User: My target is a flavin reductase family protein from Alphaproteobacteria: MTPELNSAFKAAMRRLAATVTVLSTTAENGSRHGMTATAVTSVSADPPAVLACVNRSAALHAQLGLGRRLCINLLHCSQQRLSEVFAGGMEGDIRFNEGDWLNNAEGVPYLADAQANIFCEIEALHAYGTHSVCIGRVTSAVCRADVAPLVYQDGTYMCTGPLVE

My starting binder is a nanobody: DVQLVESGGGLVQPGGSLRLSCAASGFTFSDFDMGWFRQAPGKEREFIGGISSGGGSTYYAVSVKGRFTISRDNSKNTLYLQMNSLRPEDTAVYYCAAIEYDPQYQEILDEYWGQGTLVTVSS

A model of the two together, with the target as the first chain:
């Protein structure tokens, strides 16, 4: 792979604005894991399904597996701090001291005041290059009434707003 | 060559205060989020707080929230940690770090660490 192609690809992908999420799950030993990610999209309306591309070197990746559960927490634009807390370089449960984290009935951690929480059960996990494509069947979703997602574009966090002019 | 150099550590009484500095060179300091970490003898390194590249957002571990304050001066390429109401359990080697994270690929693009400065809180 050439450095020129890698550079051009990453530059192109920086133009793809995306809602910031924190992926959250529980390990078998009960410890909580979370990771800031933007590589999330819907896959299917029936069944309702989502996709996340998760780096194979990330600690959270080790918690993925068929039948495992996770939550995709879409962040509200007031929650940039939480994106930064769950960005890399940190491990451990201490990160869950930031934000109002609860557990659902299955023990999956979720952020109570997120823009949305999408709970899913993993039905496909396919490695490709540096990442795994993780497809989760949606089992529950909760939305905050006001719509103001945190967006990441070209290395910058922002809120959304109506078009002007 | 990237360097992060911590200073300001020392011996302090319980209830006392210290201010740590982290001098940065060899990279564009203002582009990086910065963090403070500590490692007590025989324990794993723990995150204690961080600050965004522009200085507008700070975040803290619960164990230090309300007692420690992180700031930065991008014109001097310097990160600060003001530690107040120090307790014996704050005794550790304190490290600063510059970390750049890409949420699209969930990867650390750059990661730089200082060598650490010792803080001892003891009567």
């Amino acid at each position: 792979m050439t450095p020129e192609l890698n550079s051009a690809f990453k530059a192109a992908m920086r133009r793809l604005a995306a809602t910031v999420t924190v992926l959250s799950t529980t390990a078998e030993n009960g410890s909580r894991h979370g990771m800031t990610a933007t590589a999330v999209t819907s896959v299917s309306a029936d069944p309702p399904a989502v996709l996340a591309c998760v780096n194979r070197s990330a600690a959270l990746h080790a918690q993925l597996g068929l039948g495992r559960r996770l939550c995709i927490n879409l962040l509200h634009c007031s929650q940039q701090r939480l994106s930064e807390v769950f960005a890399g370089g940190m491990e451990g449960d201490i990160r869950f001291n930031e934000g109002d984290w609860l557990n659902n009935a299955e023990g999956v951690p979720y952020l109570a005041d997120a823009q949305a929480n999408i709970f899913c059960e993993i039905e496909a996990l396919h490695a490709y290059g540096t990442h795994s494509v993780c497809i989760g069947r949606v089992t529950s979703a909760v939305c905050r009434a006001d719509v103001a997602p945190l967006v990441y574009q070209d290395g910058t966090y922002m809120c959304t707003g109506p078009l002007v002019e | 060559d990237v360097q992060l150099v911590e200073s300001g550590g020392g011996l302090v009484q319980p209830g006392g205060s210290l201010r740590l500095s982290c001098a940065a060179s060899g990279f564009t300091f203002s582009d990086f989020d910065m963090g403070w970490f500590r490692q007590a003898p025989g324990k794993e390194r723990e995150f204690i707080g961080g600050i965004s590249s522009g200085g507008g957002s700070t975040y803290y571990a619960v164990s230090v929230k309300g007692r420690f304050t992180i700031s930065r001066d991008n014109s001097k390429n310097t990160l600060y940690l003001q530690m107040n109401s120090l307790r014996p359990e704050d005794t550790a080697v304190y490290y600063c770090a510059a970390i750049e994270y890409d949420p699209q690929y969930q990867e650390i693009l750059d990661e730089y660490w200082g060598q650490g400065t010792l803080v001892t809180v003891s009567s």

Where does it sit?

Model: Its CDR3 lies against the target's F9–R14 helix, strand residues including M35, N55, H131 and Y152, and loop residue G88. CDR2 and the framework face target R81 to N97. Numbering is sequential along each chain, not an antibody scheme. All structures and outcomes here are computed, not measured.

User: Is P103L+Q104E expected to bind less well than the start?

Model: No, far better binding is expected, and it becomes the running best. In CDR3, L103 keeps proline's contacts with target T36, T38 and Y152, while E104 trades target M13 for Y152. Both positions lose their backbone hydrogen bonds to T38, but binder S52 and G55 gain hydrogen bonds to target E84. The binder may be settling differently, and neither substitution can take the credit alone.

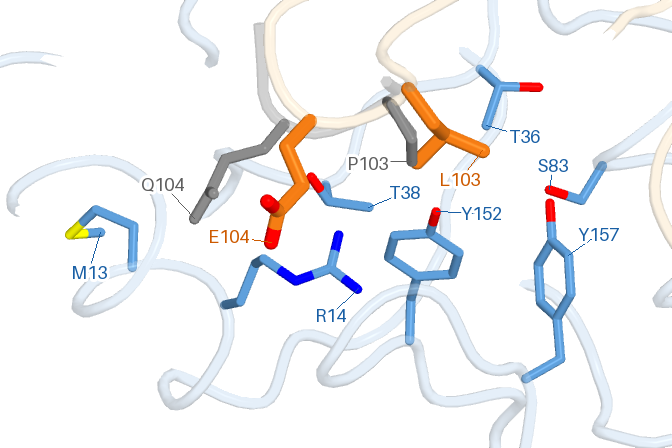
P103L+Q104E near target T36, T38 and Y152, with old side chains gray, new ones orange and target residues blue. Throughout, dashed lines are the polar contacts of just the one model drawn; the description keeps to bonds found in a majority of the models.

User: Is L103I predicted to be the better binder?

Model: No, it is predicted comparable, so L103 stays. Isoleucine, similarly hydrophobic, keeps the contacts with target T36, T38 and Y152 and adds Y157 without evident benefit.

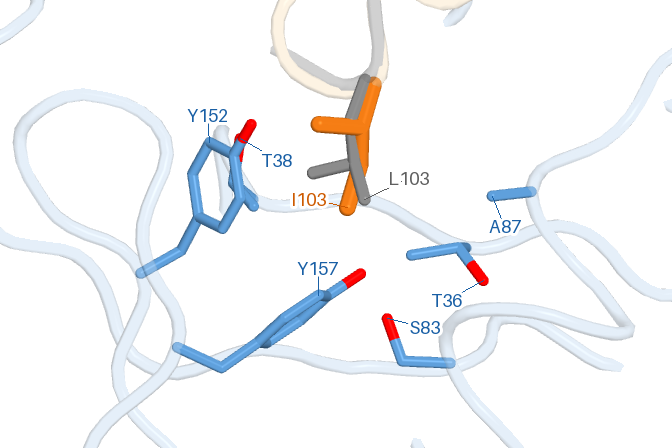
L103I near target T36, T38, Y152 and Y157.

User: Characterise the predicted binding outcome of S57E+D102Y.

Model: Predicted binding is greatly impaired, and the pair is dropped. Binder S57 in CDR2 hydrogen-bonds to target E84, and D102 in CDR3 forms a salt bridge with target K10. The variant cannot be placed reliably. Repulsion from E84 and loss of the bridge are both plausible causes.

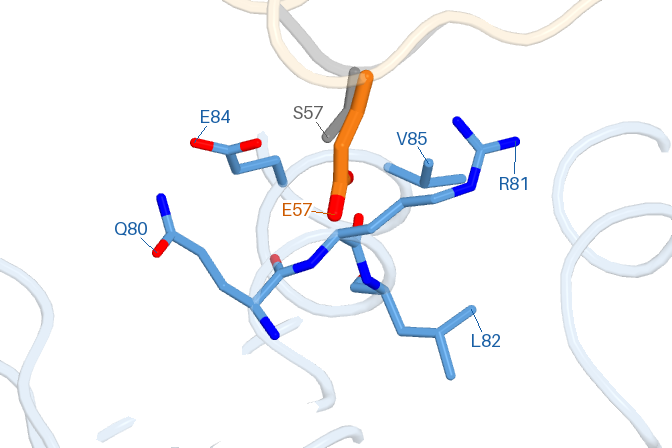
S57E laid onto the earlier design's pose, near target R81 and E84.

User: Is modelled complex formation favoured or disfavoured by F32Y+E107D?

Model: Strongly disfavoured in the prediction, so neither is kept. Binder F32 in CDR1 has no consistent target contact, while E107 in CDR3 pairs with target K10. The shorter aspartate might reach that lysine poorly, but the variant's placement is uncertain and the substitutions are not separated.

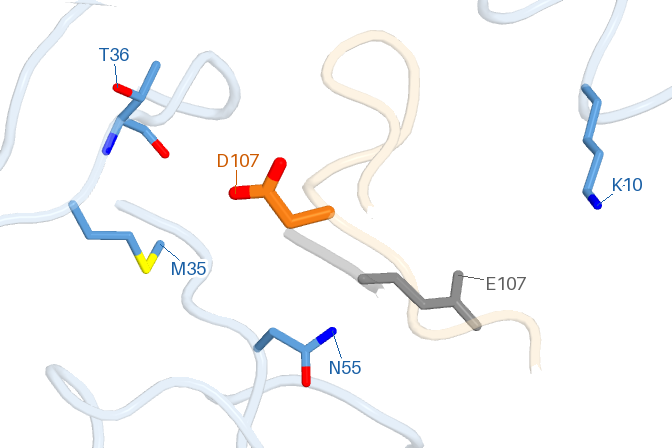
E107D near target K10 and N55.

User: My colleague thinks L103Q is predicted to bind more poorly than the running best. Is that true?

Model: No, it is predicted to bind more strongly and is carried forward. Glutamine keeps leucine's contacts with target T36 and Y152, exchanges T38 for A87, and hydrogen-bonds to Y157. Binder Y60 also gains a backbone hydrogen bond to target N97. A polar tip seems to suit this spot.

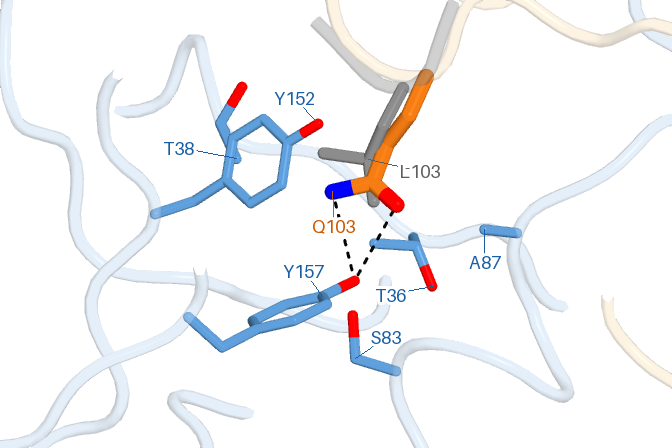
L103Q near target A87, Y152 and Y157.

User: Is weaker binding expected from S52R?

Model: Yes, weaker binding is expected, so S52 stays. This CDR2 serine hydrogen-bonds to target E84. Arginine bonds to the backbone of target E84 and A87 without forming a salt bridge, and binder Y59 loses target R95. Arginine's bulk may disturb neighbouring contacts.

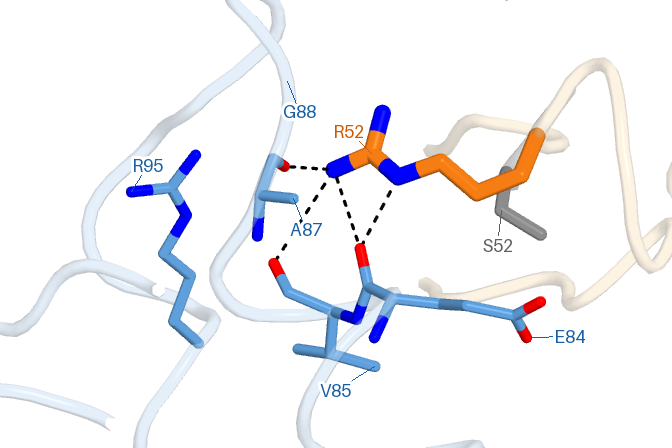
S52R near target E84, A87 and R95.

User: Is Q106Y predicted to bind better?

Model: No, it is predicted far worse and is set aside. Binder Q106 in CDR3 rests against target M35 and hydrogen-bonds to the backbone of C53 and N55. No dependable arrangement emerges for tyrosine, whose large ring probably cannot reproduce the amide's bonds.

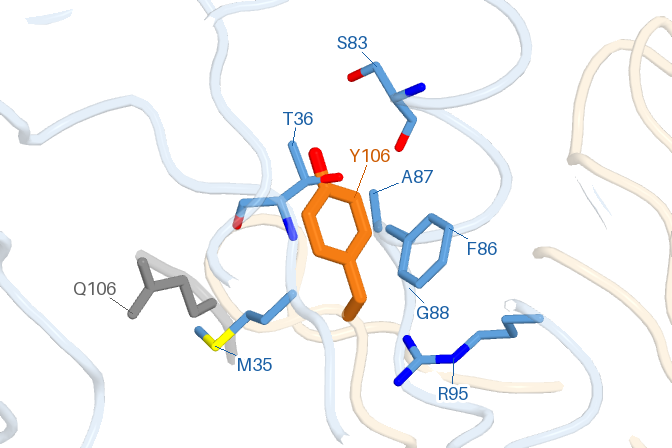
Q106Y laid onto the earlier design's pose, near target M35, T36 and F86.

User: Characterise the outcome of E104R.

Model: Modelled binding is greatly impaired, so E104 remains. The glutamate only grazes target M13, R14 and T38, and the variant has no trustworthy pose. A positive charge near target R14 may be unwelcome, though the contacts do not establish this.

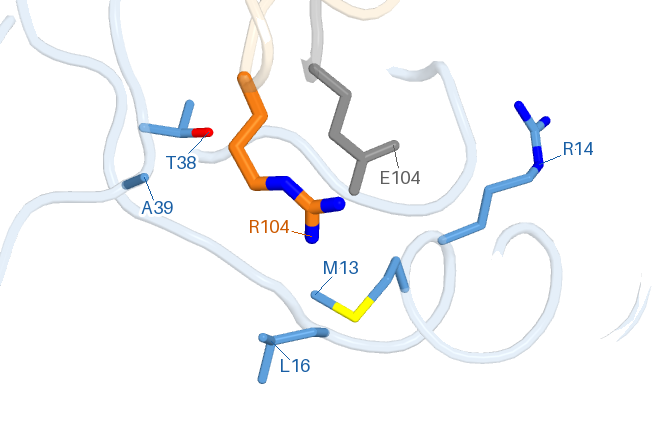
E104R near target M13, R14 and T38.

User: Is S52K predicted to favour or disfavour complex formation?

Model: It is predicted to disfavour it and is not kept. Like arginine, lysine replaces serine's bond with bonds to the backbone of target E84 and A87. Binder Y59 again loses target R95, and binder S57 loses its packing against E84. Both results suggest that small size matters more here than complementary charge.

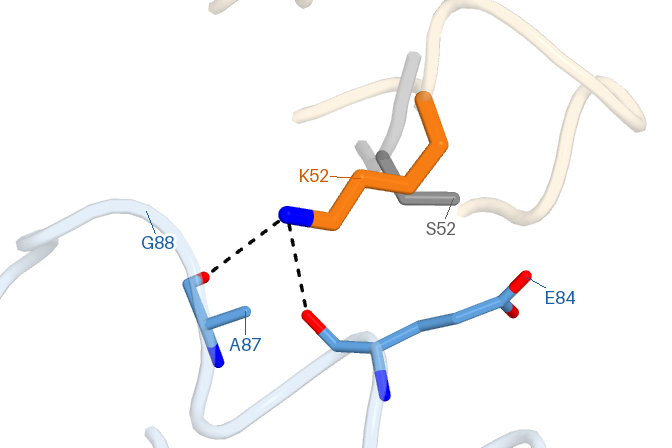
S52K near target E84, A87 and G88.

User: Is my colleague justified in thinking D33N weakens predicted binding?

Model: No, computed binding is stronger, and D33N joins the running best. In CDR1, aspartate only brushes target G88, G89 and M90. Asparagine sits against G88 and hydrogen-bonds to its backbone, plausibly because an amide can donate a bond where a carboxylate cannot. Binder F37 also gains contact with target M90.

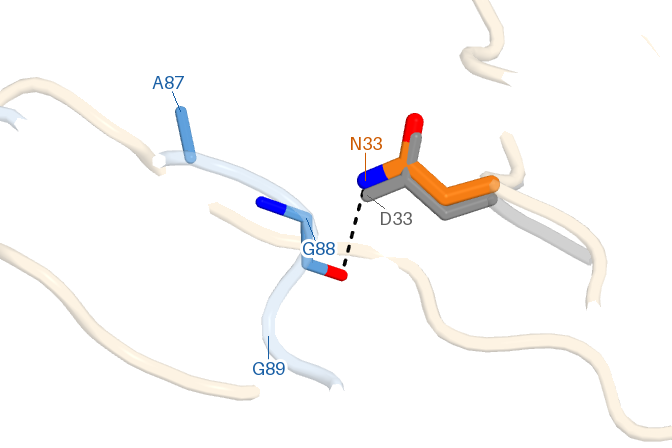
D33N near target A87, G88 and G89.

User: Is Y105Q expected to bind less well?

Model: Yes, much weaker binding is expected, so Y105 stays. This CDR3 tyrosine lies against target F9, K10 and H131. Glutamine keeps the backbone hydrogen bonds to target N55 and H131 but loses that packing, suggesting the ring matters. Binder N33 also loses target G88.

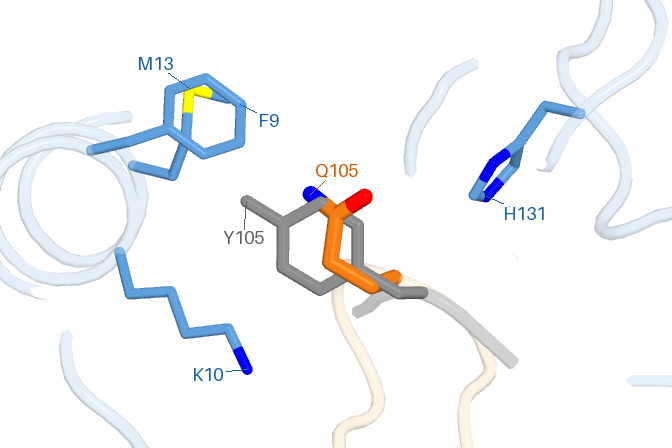
Y105Q near target F9, K10 and H131.

User: Is S57D+Y105T predicted to be the better binder?

Model: No, it is predicted far worse and is dropped. It replaces both the serine bonded to target E84 and the ring against target F9, K10 and H131. The new contacts are too uncertain to describe, and either change could be responsible.

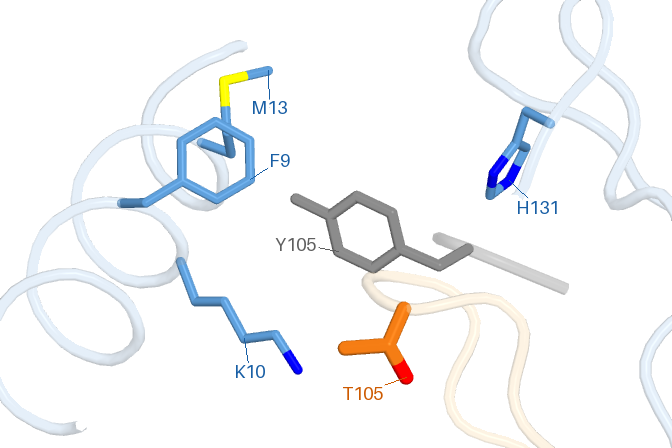
Y105T laid onto the earlier design's pose, near target F9, K10 and H131.

User: How would you characterise G35V?

Model: Predicted binding is greatly impaired, so G35 stays. This CDR1 glycine scarcely meets target M90. Valine contacts M90, as does binder Y59, while binder F37 loses it. Glycine may leave room that the methionine needs.

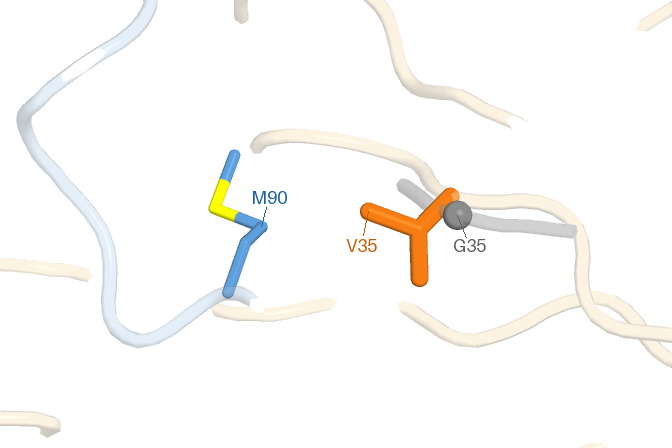
G35V near target M90.

User: Is modelled complex formation favoured or disfavoured by D31S?

Model: Neither; it is predicted about the same, and D31 stays. Neither residue makes lasting target contact from this CDR1 position.

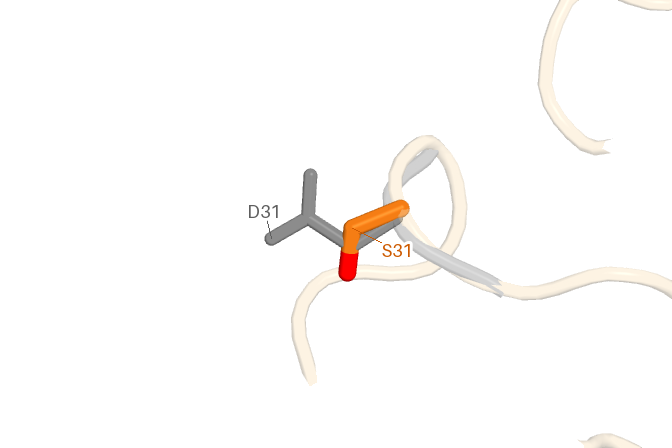
D31S, with no target residue close enough to draw.

User: My colleague thinks Y105L is predicted to bind more poorly. Do you agree?

Model: Yes, it is predicted to bind far more poorly and is not kept. Leucine retains contact with target F9 and the backbone bond to H131, but loses the packing against K10 and H131 and the bond to N55. Binder N33 and S52 also lose hydrogen bonds. Hydrophobicity alone apparently cannot replace tyrosine.

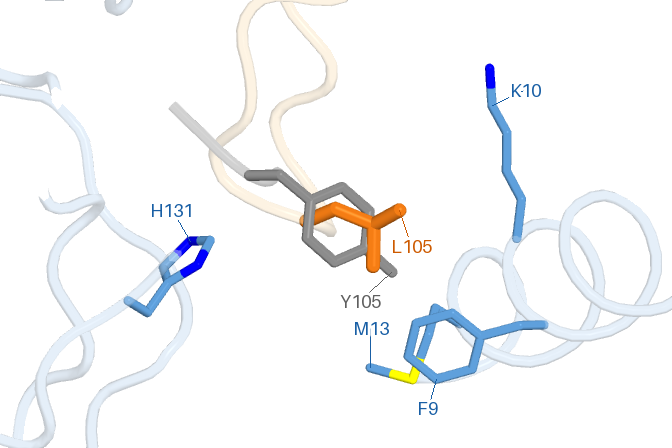
Y105L near target F9, K10 and H131.

User: Is weaker binding expected from S57D+Y59F?

Model: Yes, far weaker binding is predicted, and the running best stands. In CDR2, D57 loses serine's hydrogen bond to target E84 and puts a negative charge beside it. F59 keeps tyrosine's contacts with target V85 and E98 but loses I94 and R95. Either could contribute.

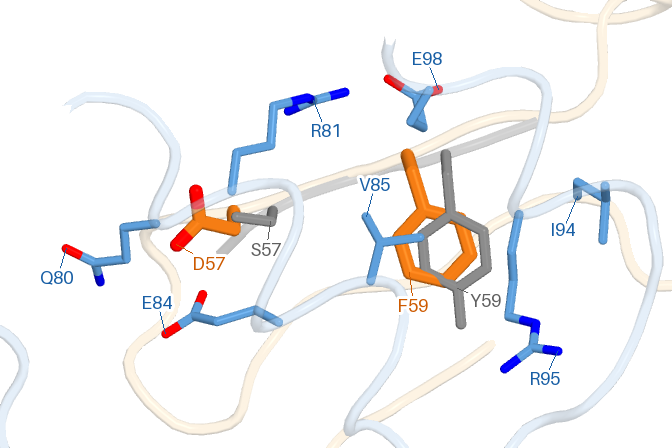
S57D+Y59F near target E84, V85, I94, R95 and E98.

User: Which design ranks highest overall?

Model: The one carrying D33N+P103Q+Q104E, predicted to bind far better than the start, with a confidently modelled interface: DVQLVESGGGLVQPGGSLRLSCAASGFTFSDFNMGWFRQAPGKEREFIGGISSGGGSTYYAVSVKGRFTISRDNSKNTLYLQMNSLRPEDTAVYYCAAIEYDQEYQEILDEYWGQGTLVTVSS

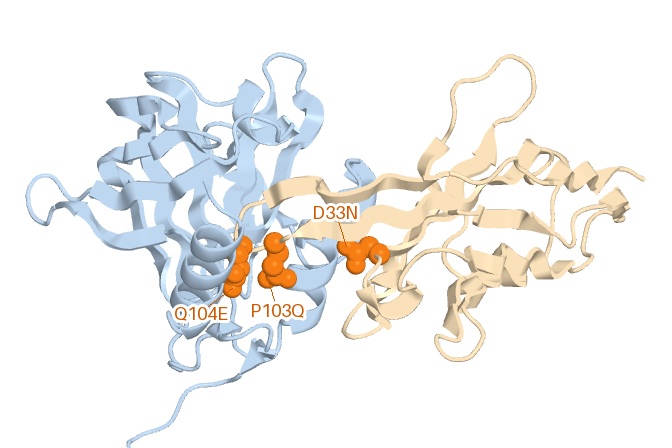
The whole final complex, target pale blue and binder pale orange, with side chains that differ from the start as orange spheres.

User: What does this target want from a binder?

Model: In CDR3, the predictions favour tyrosine at 105 against target F9, K10 and H131, glutamine at 106 bonding to the backbone of target C53 and N55, and glutamine at 103 reaching target Y157. At 104 they prefer glutamate to arginine.

In CDR1, they favour asparagine at 33 for target G88 and glycine at 35, with framework F37 and F47 against target M90. In CDR2, they favour serines at 52 and 57 bonding to target E84, with binder Y59 against the neighbouring target helices.

They argue against long basic residues at binder position 52, added bulk at 35 or 106, and losing the ring at 105. Acids at 57 also look unfavourable, although they appear only alongside other substitutions.